The target was a bacterial tRNA (guanosine(18)-2'-O)-methyltransferase, an enzyme that methylates a ribose in transfer RNA.

Target sequence: MKQRSIKENIKIKGGLRKIKSDYKSDVFLVLDNIRSMYNVGAIFRSAEGARVRRVYLCGITPTPPREKIFKTSLGAVDFVDWEYRKNTVEAIEELKQSGVQIVALEQTNQSVNYKKANYKKPVAIVVGHELKGISSQVLELCDLSVEIPMFGRANSLNVSTSTTVVLYEVLDRLTN

Starting design, a 74-residue minibinder: NRREELRREIAFLIEKIQADAGVIASALEPAALLAEDGDDDDDPNYDELLANYIARILARMRRYERRLIRVLAQ

A model of the two together, with the target as the first chain:
């Protein structure tokens, strides 16, 4: 087996773009007070890869344009629709009024394995502060919470890693 | 049919223009929302960074606009 070249990868994506050039998934992301610009940038890269419909940057979450966000997103910011919302609760309420299922990525007394949850399109995945998690007011508005099982000593994964894992599972479930 | 294809292309272009306008509005939110993270104010050329970012988005919006006008002229 051989590693594909950059030119070969561009040709493959060109074919996919011709077939699905305006594709956007039925998945939204809501960043509830994410603190780190590096995590925001990494999440943008994952959102671009998954063709997320919109990213909501809420509260204290840093926004473009920031050099650290540009560096970690590697240009993905320019190709992801995003908006800032000062109040996460208001953003969630608007999504719910539009018929969007709200899924919290958070370990709670009601959380279920992310692979066993019942996802319905359209869906928003809510992720929270690196230390504090998702605020209680936001959790109360969520339709369900999901967690990634942890088999080692660590209690959780980094928020950008967790987001990517759940995002691609949800994307797969909504397209199959 | 051609009418449905035209409608879809027009709707797509309008949606892209609206999304980019939303990004600009969000990027121009007051700086007071950034006071809690010390690193947010550490971009010493922030005004230039912001101007360049908005200029890129506006340029893309102009390309969508020109494409929309061509579609409508058909």
């Amino acid at each position: 087996m051989k590693q594909r070249s950059i030119k070969e990868n561009i040709k493959i994506k060109g074919g996919l773009r011709k077939i699905k050039s305006d594709y956007k998934s039925d998945v939204f992301l809501v960043l509830d007070n994410i603190r780190s610009m590096y995590n925001v940038g990494a999440i943008f890269r994952s959102a671009e890869g998954a063709r997320v419909r919109r990213v909501y940057l809420c509260g204290i979450t840093p926004t473009p344009p920031r050099e650290k966000i540009f560096k970690t997103s590697l240009g993905a910011v320019d190709f992801v629709d995003w908006e800032y919302r000062k109040n996460t609760v208001e953003a969630i309420e608007e999504l719910k009024q539009s018929g969007v299922q709200i899924v919290a990525l958070e370990q709670t007394n009601q959380s279920v394995n992310y692979k066993k949850a019942n996802y319905k399109k359209p869906v928003a995945i809510v992720v929270g502060h690196e230390l504090k998690g998702i605020s209680s007011q936001v959790l109360e508005l969520c339709d369900l919470s999901v967690e990634i099982p942890m088999f080692g000593r660590a209690n959780s994964l980094n928020v950008s890693t967790s987001t990517t894992v759940v995002l691609y599972e949800v994307l797969d479930r909504l397209t199959n | 049919n051609r009418r449905e294809e035209l409608r879809r292309e027009i709707a797509f272009l309008i949606e892209k223009i609206q999304a980019d306008a939303g990004v600009i509005a969000s990027a121009l939110e007051p700086a007071a929302l950034l006071a809690e993270d010390g690193d947010d104010d550490d971009d010493p050329n922030y005004d230039e960074l912001l101007a360049n970012y908005i200029a890129r988005i506006l340029a893309r919006m102009r390309r969508y606009e020109r494409r929309l006008i061509r579609v409508l002229a058909q």

The site combined a proline-rich target loop, from G59 to R66, with the following helix and a strand bearing the aromatic W82 and Y84. The binder's first helix initially lay against the strand, and its second against target P64, P65, R66, F70 and D78. An acidic loop joined the two helices.

All structures and outcomes were computed predictions, and no binding was measured. Each variant was made from, and compared with, the best design so far, termed the reference.

## Variant 1: positions 12, 33 and 43

The variant with F to N at position 12, L to I at position 33 and D to E at position 43 was predicted to bind less strongly than the starting design. Binder F12 had rested against target D22, L33 had no stable partner, and D43 had grazed target R66 and E67. The variant could not be placed reliably, leaving the cause unresolved.

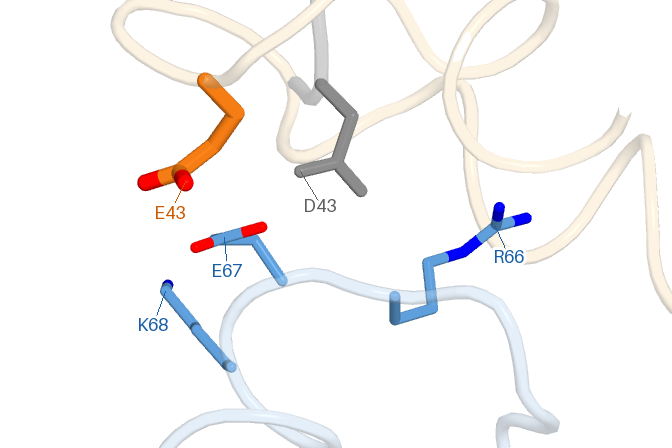
D to E at position 43, overlaid on the earlier pose near target R66, E67 and K68, with the old side chain gray, the new one orange and target residues blue. Here and below, any dashes link polar atoms that lie close in one sampled model; the text goes by what most predictions agree on, which may be fewer bonds.

## Variant 2: positions 29 and 46

After E to R at position 29 and Y to F at position 46, modelled binding moved neither up nor down. Binder R29 kept the packing against target Y84 and added a hydrogen bond to T63. Binder F46 still lay against target P65 and R66, suggesting that the tyrosine hydroxyl was dispensable. Neither substitution was retained.

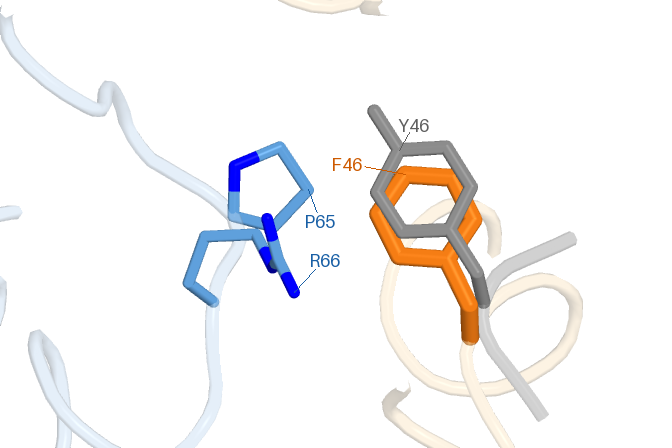
Y to F at position 46, beside target P65 and R66.

## Variant 3: positions 33 and 50

Under L to F at position 33 and L to N at position 50, predicted binding was impaired. Binder L33 had no lasting contact, whereas L50 had packed against target P65. A polar amide may have suited that nonpolar ring poorly, but no dependable pose emerged and the two effects were inseparable.

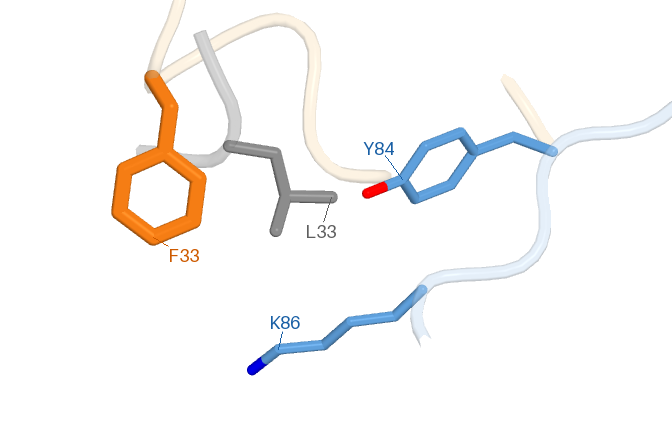
L to F at position 33, overlaid on the earlier pose near target Y84 and K86.

## Variant 4: position 23

The variant with V to L at position 23 was computed to be a weaker binder than the reference. Binder V23 had sat against target W82, and with leucine the binding arrangement became uncertain. The space beside the indole ring probably favored a shorter, β-branched side chain.

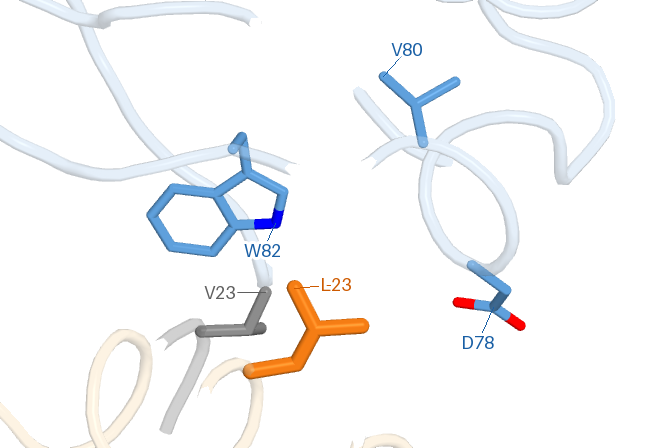
V to L at position 23, with target D78, V80 and W82.

## Variant 5: position 12

With F to Y at position 12, the binder was expected to bind less strongly. Its F12 had packed against target D22, and the variant had no reliable placement. The added hydroxyl may have been hard to accommodate, although the contacts did not show why.

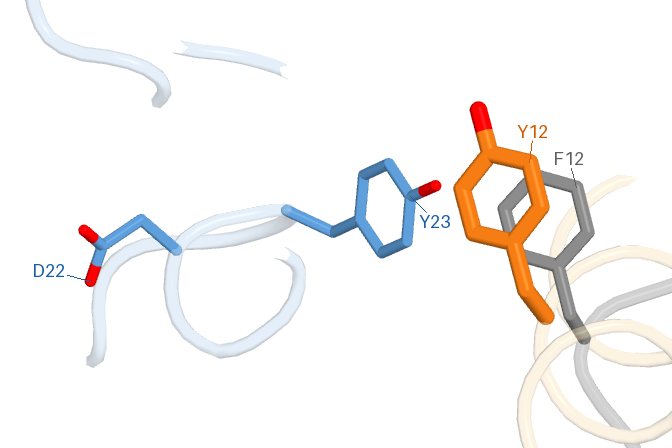
F to Y at position 12, beside target D22 and Y23.

## Variant 6: positions 34 and 36

In the model, L to Q at position 34 and E to Q at position 36 left binding about level. Binder position 34 lost a glancing contact with target R66, while position 36 exchanged packing against target I60 for marginal contacts with M37 and R66. Binder Y53 also parted from target F70. These contacts appeared to matter little, and the starting design remained the reference.

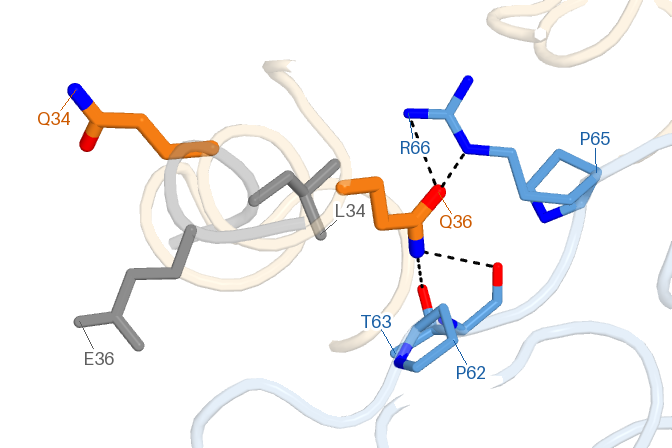
E to Q at position 36 and L to Q at position 34, with the old binder overlaid on the new pose near target P62, T63, P65 and R66.

## Variant 7: positions 30, 40 and 43

Under P to R at position 30 and D to E at positions 40 and 43, predicted binding was greatly improved. Binder P30 had made no stable contact, but R30 hydrogen-bonded to the backbone of target I60 and T61 and packed against T63 and Y84. The pose shifted: binder position 40 left target M37, binder Y53 left target F70, and binder E43 lay near the similarly charged target E67.

Arginine can donate several hydrogen bonds to a loop's exposed carbonyls, and removing proline may also have steadied the helix. Position 30 was thus the likeliest source of the gain, though it was not changed alone. All three substitutions were carried forward.

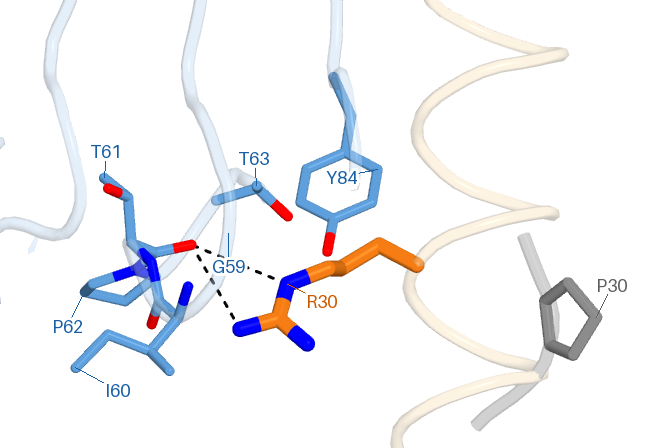
P to R at position 30, with the old binder overlaid on the new pose near target G59 to T63 and Y84.

## Variant 8: position 23

The variant with V to T at position 23 was no different from the reference in predicted binding. Threonine, shaped much like valine, maintained the packing against target W82, and binder D20 no longer lay near the like charge of target D81. Given the leucine result, shape seemed to matter more here than polarity. The reference was unchanged.

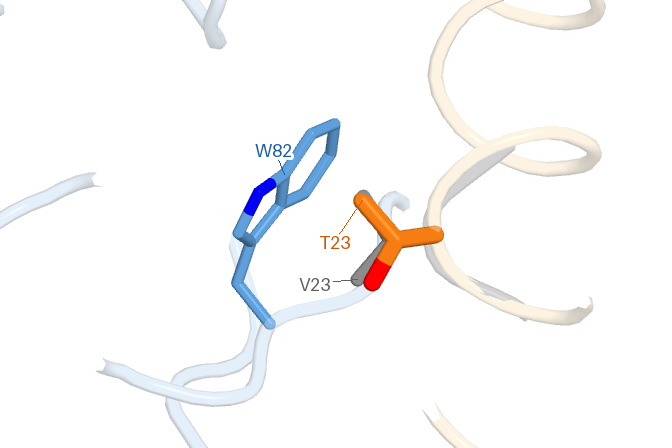
V to T at position 23, beside target W82.

## Variant 9: positions 29, 34 and 43

The variant combining E to D at position 29, L to F at position 34 and E to Q at position 43 was predicted to bind far less strongly. Binder E29 had packed against target Y84, L34 had brushed target R66, and E43 had neighbored target E67. Aspartate may have been too short to reach Y84, but without a credible pose no single substitution could be blamed.

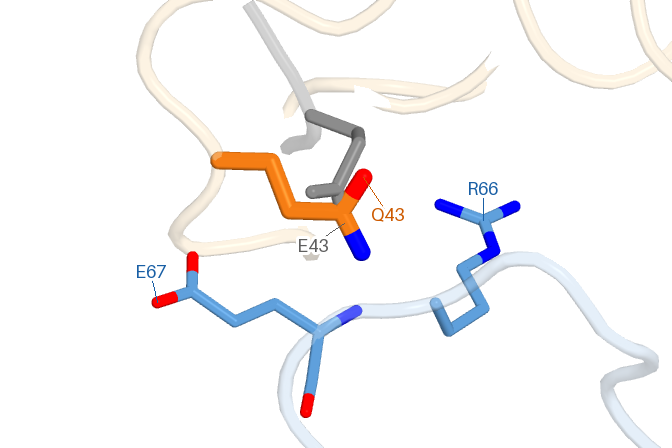
E to Q at position 43, near target R66 and E67.

## Variant 10: positions 26, 33 and 43

After S to G at position 26, L to I at position 33 and E to Q at position 43, modelled binding fell sharply. Binder S26 had fitted against target W82, E83 and Y84 and hydrogen-bonded to the Y84 backbone. Binder L33 had also come to rest on Y84, and E43 had been near target E67. No trustworthy pose remained. Glycine lacks the hydroxyl and tends to destabilize helices, which plausibly contributed.

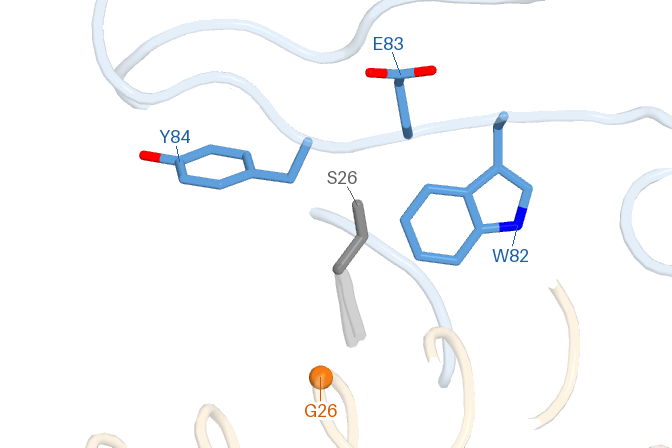
S to G at position 26, with target W82, E83 and Y84.

## Variant 11: positions 30, 33 and 49

Under R to A at position 30, L to F at position 33 and L to A at position 49, predicted binding was severely impaired. The complex was poorly defined. Alanine could not reproduce the hydrogen bonds of binder R30 to target I60 and T61, and offered less surface than binder L49 had to target P65 and R66. The leucine touching target Y84 was also replaced, so the result supported a role for R30 without isolating it.

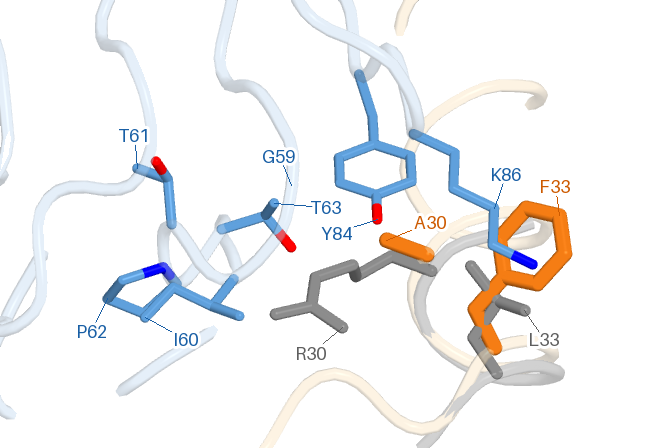
R to A at position 30 and L to F at position 33, with target G59 to T63, Y84 and K86.

## Variant 12: positions 16 and 23

The variant with K to R at position 16 and V to T at position 23 was computed to be a stronger binder than the reference. Binder R16 kept lysine's salt bridge to target D81, despite approaching target K24, and T23 stayed against target W82. Binder E43 gained packing against target R66, and the like-charge pairing of binder D20 with target D81 disappeared.

Threonine alone had been neutral on this reference, which pointed to arginine, by itself or in concert with threonine. Its broad guanidinium group may have engaged the carboxylate better. Both substitutions were kept.

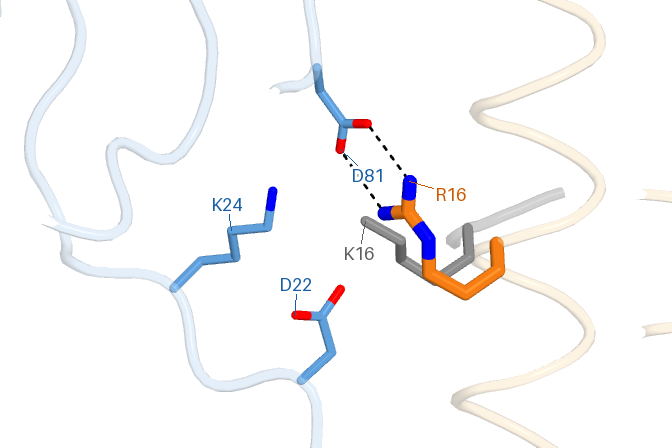
K to R at position 16, with target D22, K24 and D81.

## Variant 13: positions 12, 33 and 64

With F to N at position 12, L to I at position 33 and Y to F at position 64, the binder was expected to bind far less strongly. Its F12 had contacted target D22 and its L33 target Y84 and K86, while its Y64 had no consistent partner. The variant could not be positioned with confidence. The first two substitutions had also appeared in variant 1, casting suspicion on one or both.

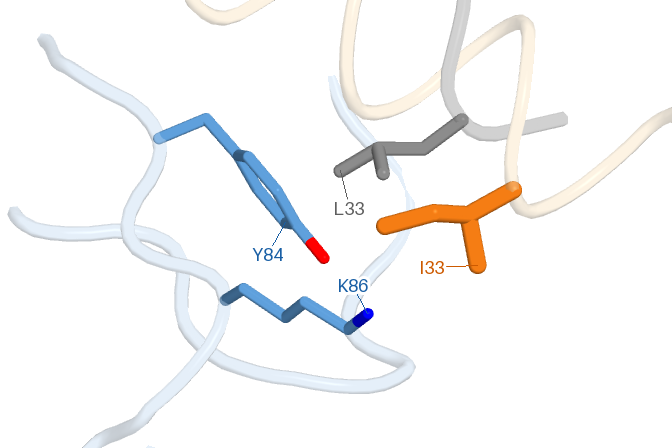
L to I at position 33, overlaid on the earlier pose near target Y84 and K86.

## Variant 14: position 42

After D to L at position 42, modelled binding rose. The residue itself merely traded a faint contact with target K68 for one with R66. Nearby, however, binder D39 gained a salt bridge and D41 a backbone hydrogen bond to target R66, while binder L49 withdrew from target P65 and R66. The benefit was probably indirect, arising as the acidic loop settled around the arginine. This variant became the reference.

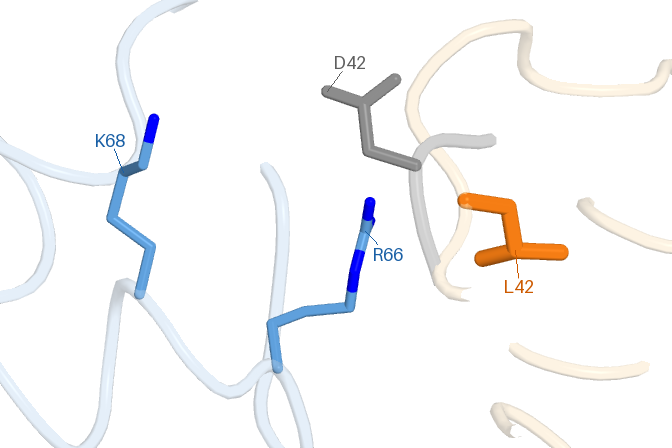
D to L at position 42, near target R66 and K68.

## Variant 15: positions 29, 42 and 45

Under E to D at position 29, L to V at position 42 and N to D at position 45, predicted binding was impaired. The shorter binder D29 no longer reached target Y84, V42 still skimmed target R66, and position 45 remained without a stable contact. Binder D39 lost its salt bridge to target R66, and binder L49 moved from target E67 back to P65 and R66. The lost Y84 packing or salt bridge could each have contributed.

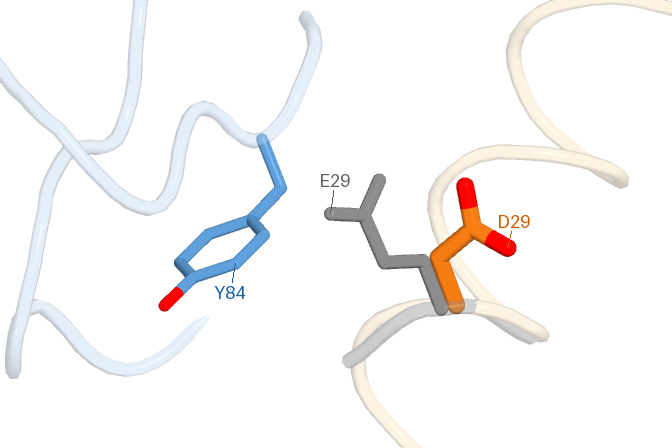
E to D at position 29, beside target Y84.

## Variant 16: positions 33 and 41

The variant with L to Q at position 33 and D to W at position 41 was predicted to be a much weaker binder than the reference. Binder Q33 replaced packing against target Y84 with a hydrogen bond, and W41 preserved the backbone bond to target R66. Binder R30 gained a bond to Y84 but lost that to the target I60 backbone. Binder S26 and E29 lost packing against target E83 and Y84, respectively, although binder L49 regained target P65. New polar contacts apparently did not offset these losses, and removing an acid near R66 may also have been costly.

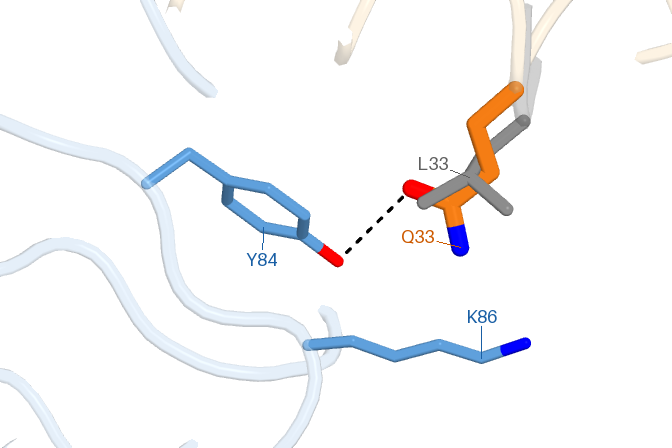
L to Q at position 33, with target Y84 and K86.

## The resulting design and the target's preferences

The best design was variant 14, predicted to bind far more strongly than the start. It carried K to R at position 16, V to T at position 23, P to R at position 30, D to E at positions 40 and 43, and D to L at position 42.

Final sequence: NRREELRREIAFLIERIQADAGTIASALERAALLAEDGDEDLEPNYDELLANYIARILARMRRYERRLIRVLAQ

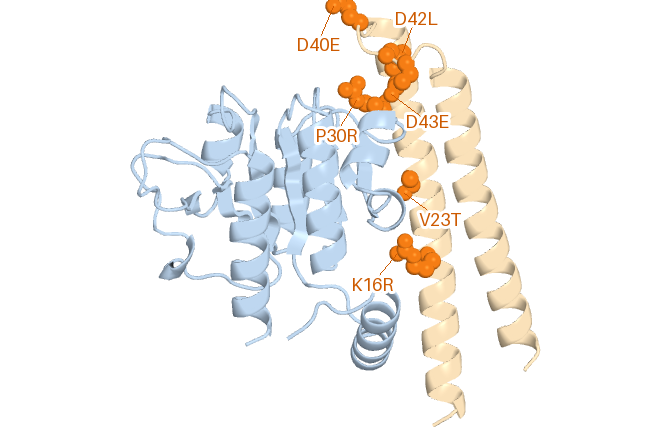
The final complex, with the target pale blue, the binder pale orange and side chains differing from the start shown as orange spheres.

Along target W82 and Y84, the predictions favored a compact valine or threonine at binder position 23 and, on evidence from combined substitutions, a hydrogen-bonding serine at 26, a long side chain at 29 and leucine at 33. They also favored arginine at 30, reaching the backbone of target I60 and T61, and at 16, pairing with target D81. With leucine at 42, binder D39, D41 and E43 gathered around target R66. Binder Y53 against target P64, P65 and W82, and binder R56 and R60 at target D78, persisted but were never varied.

The predictions disfavored leucine at binder position 23 and tyrosine at 12. Aspartate at 29, glycine at 26, alanine at 30 or 49, asparagine at 12 or 50, and every replacement of L33 occurred only in variants modelled as weaker, though never alone. Overall, the predictions favored preserving close packing on the target's aromatic strand while adding hydrogen bonds and complementary charge along its loop.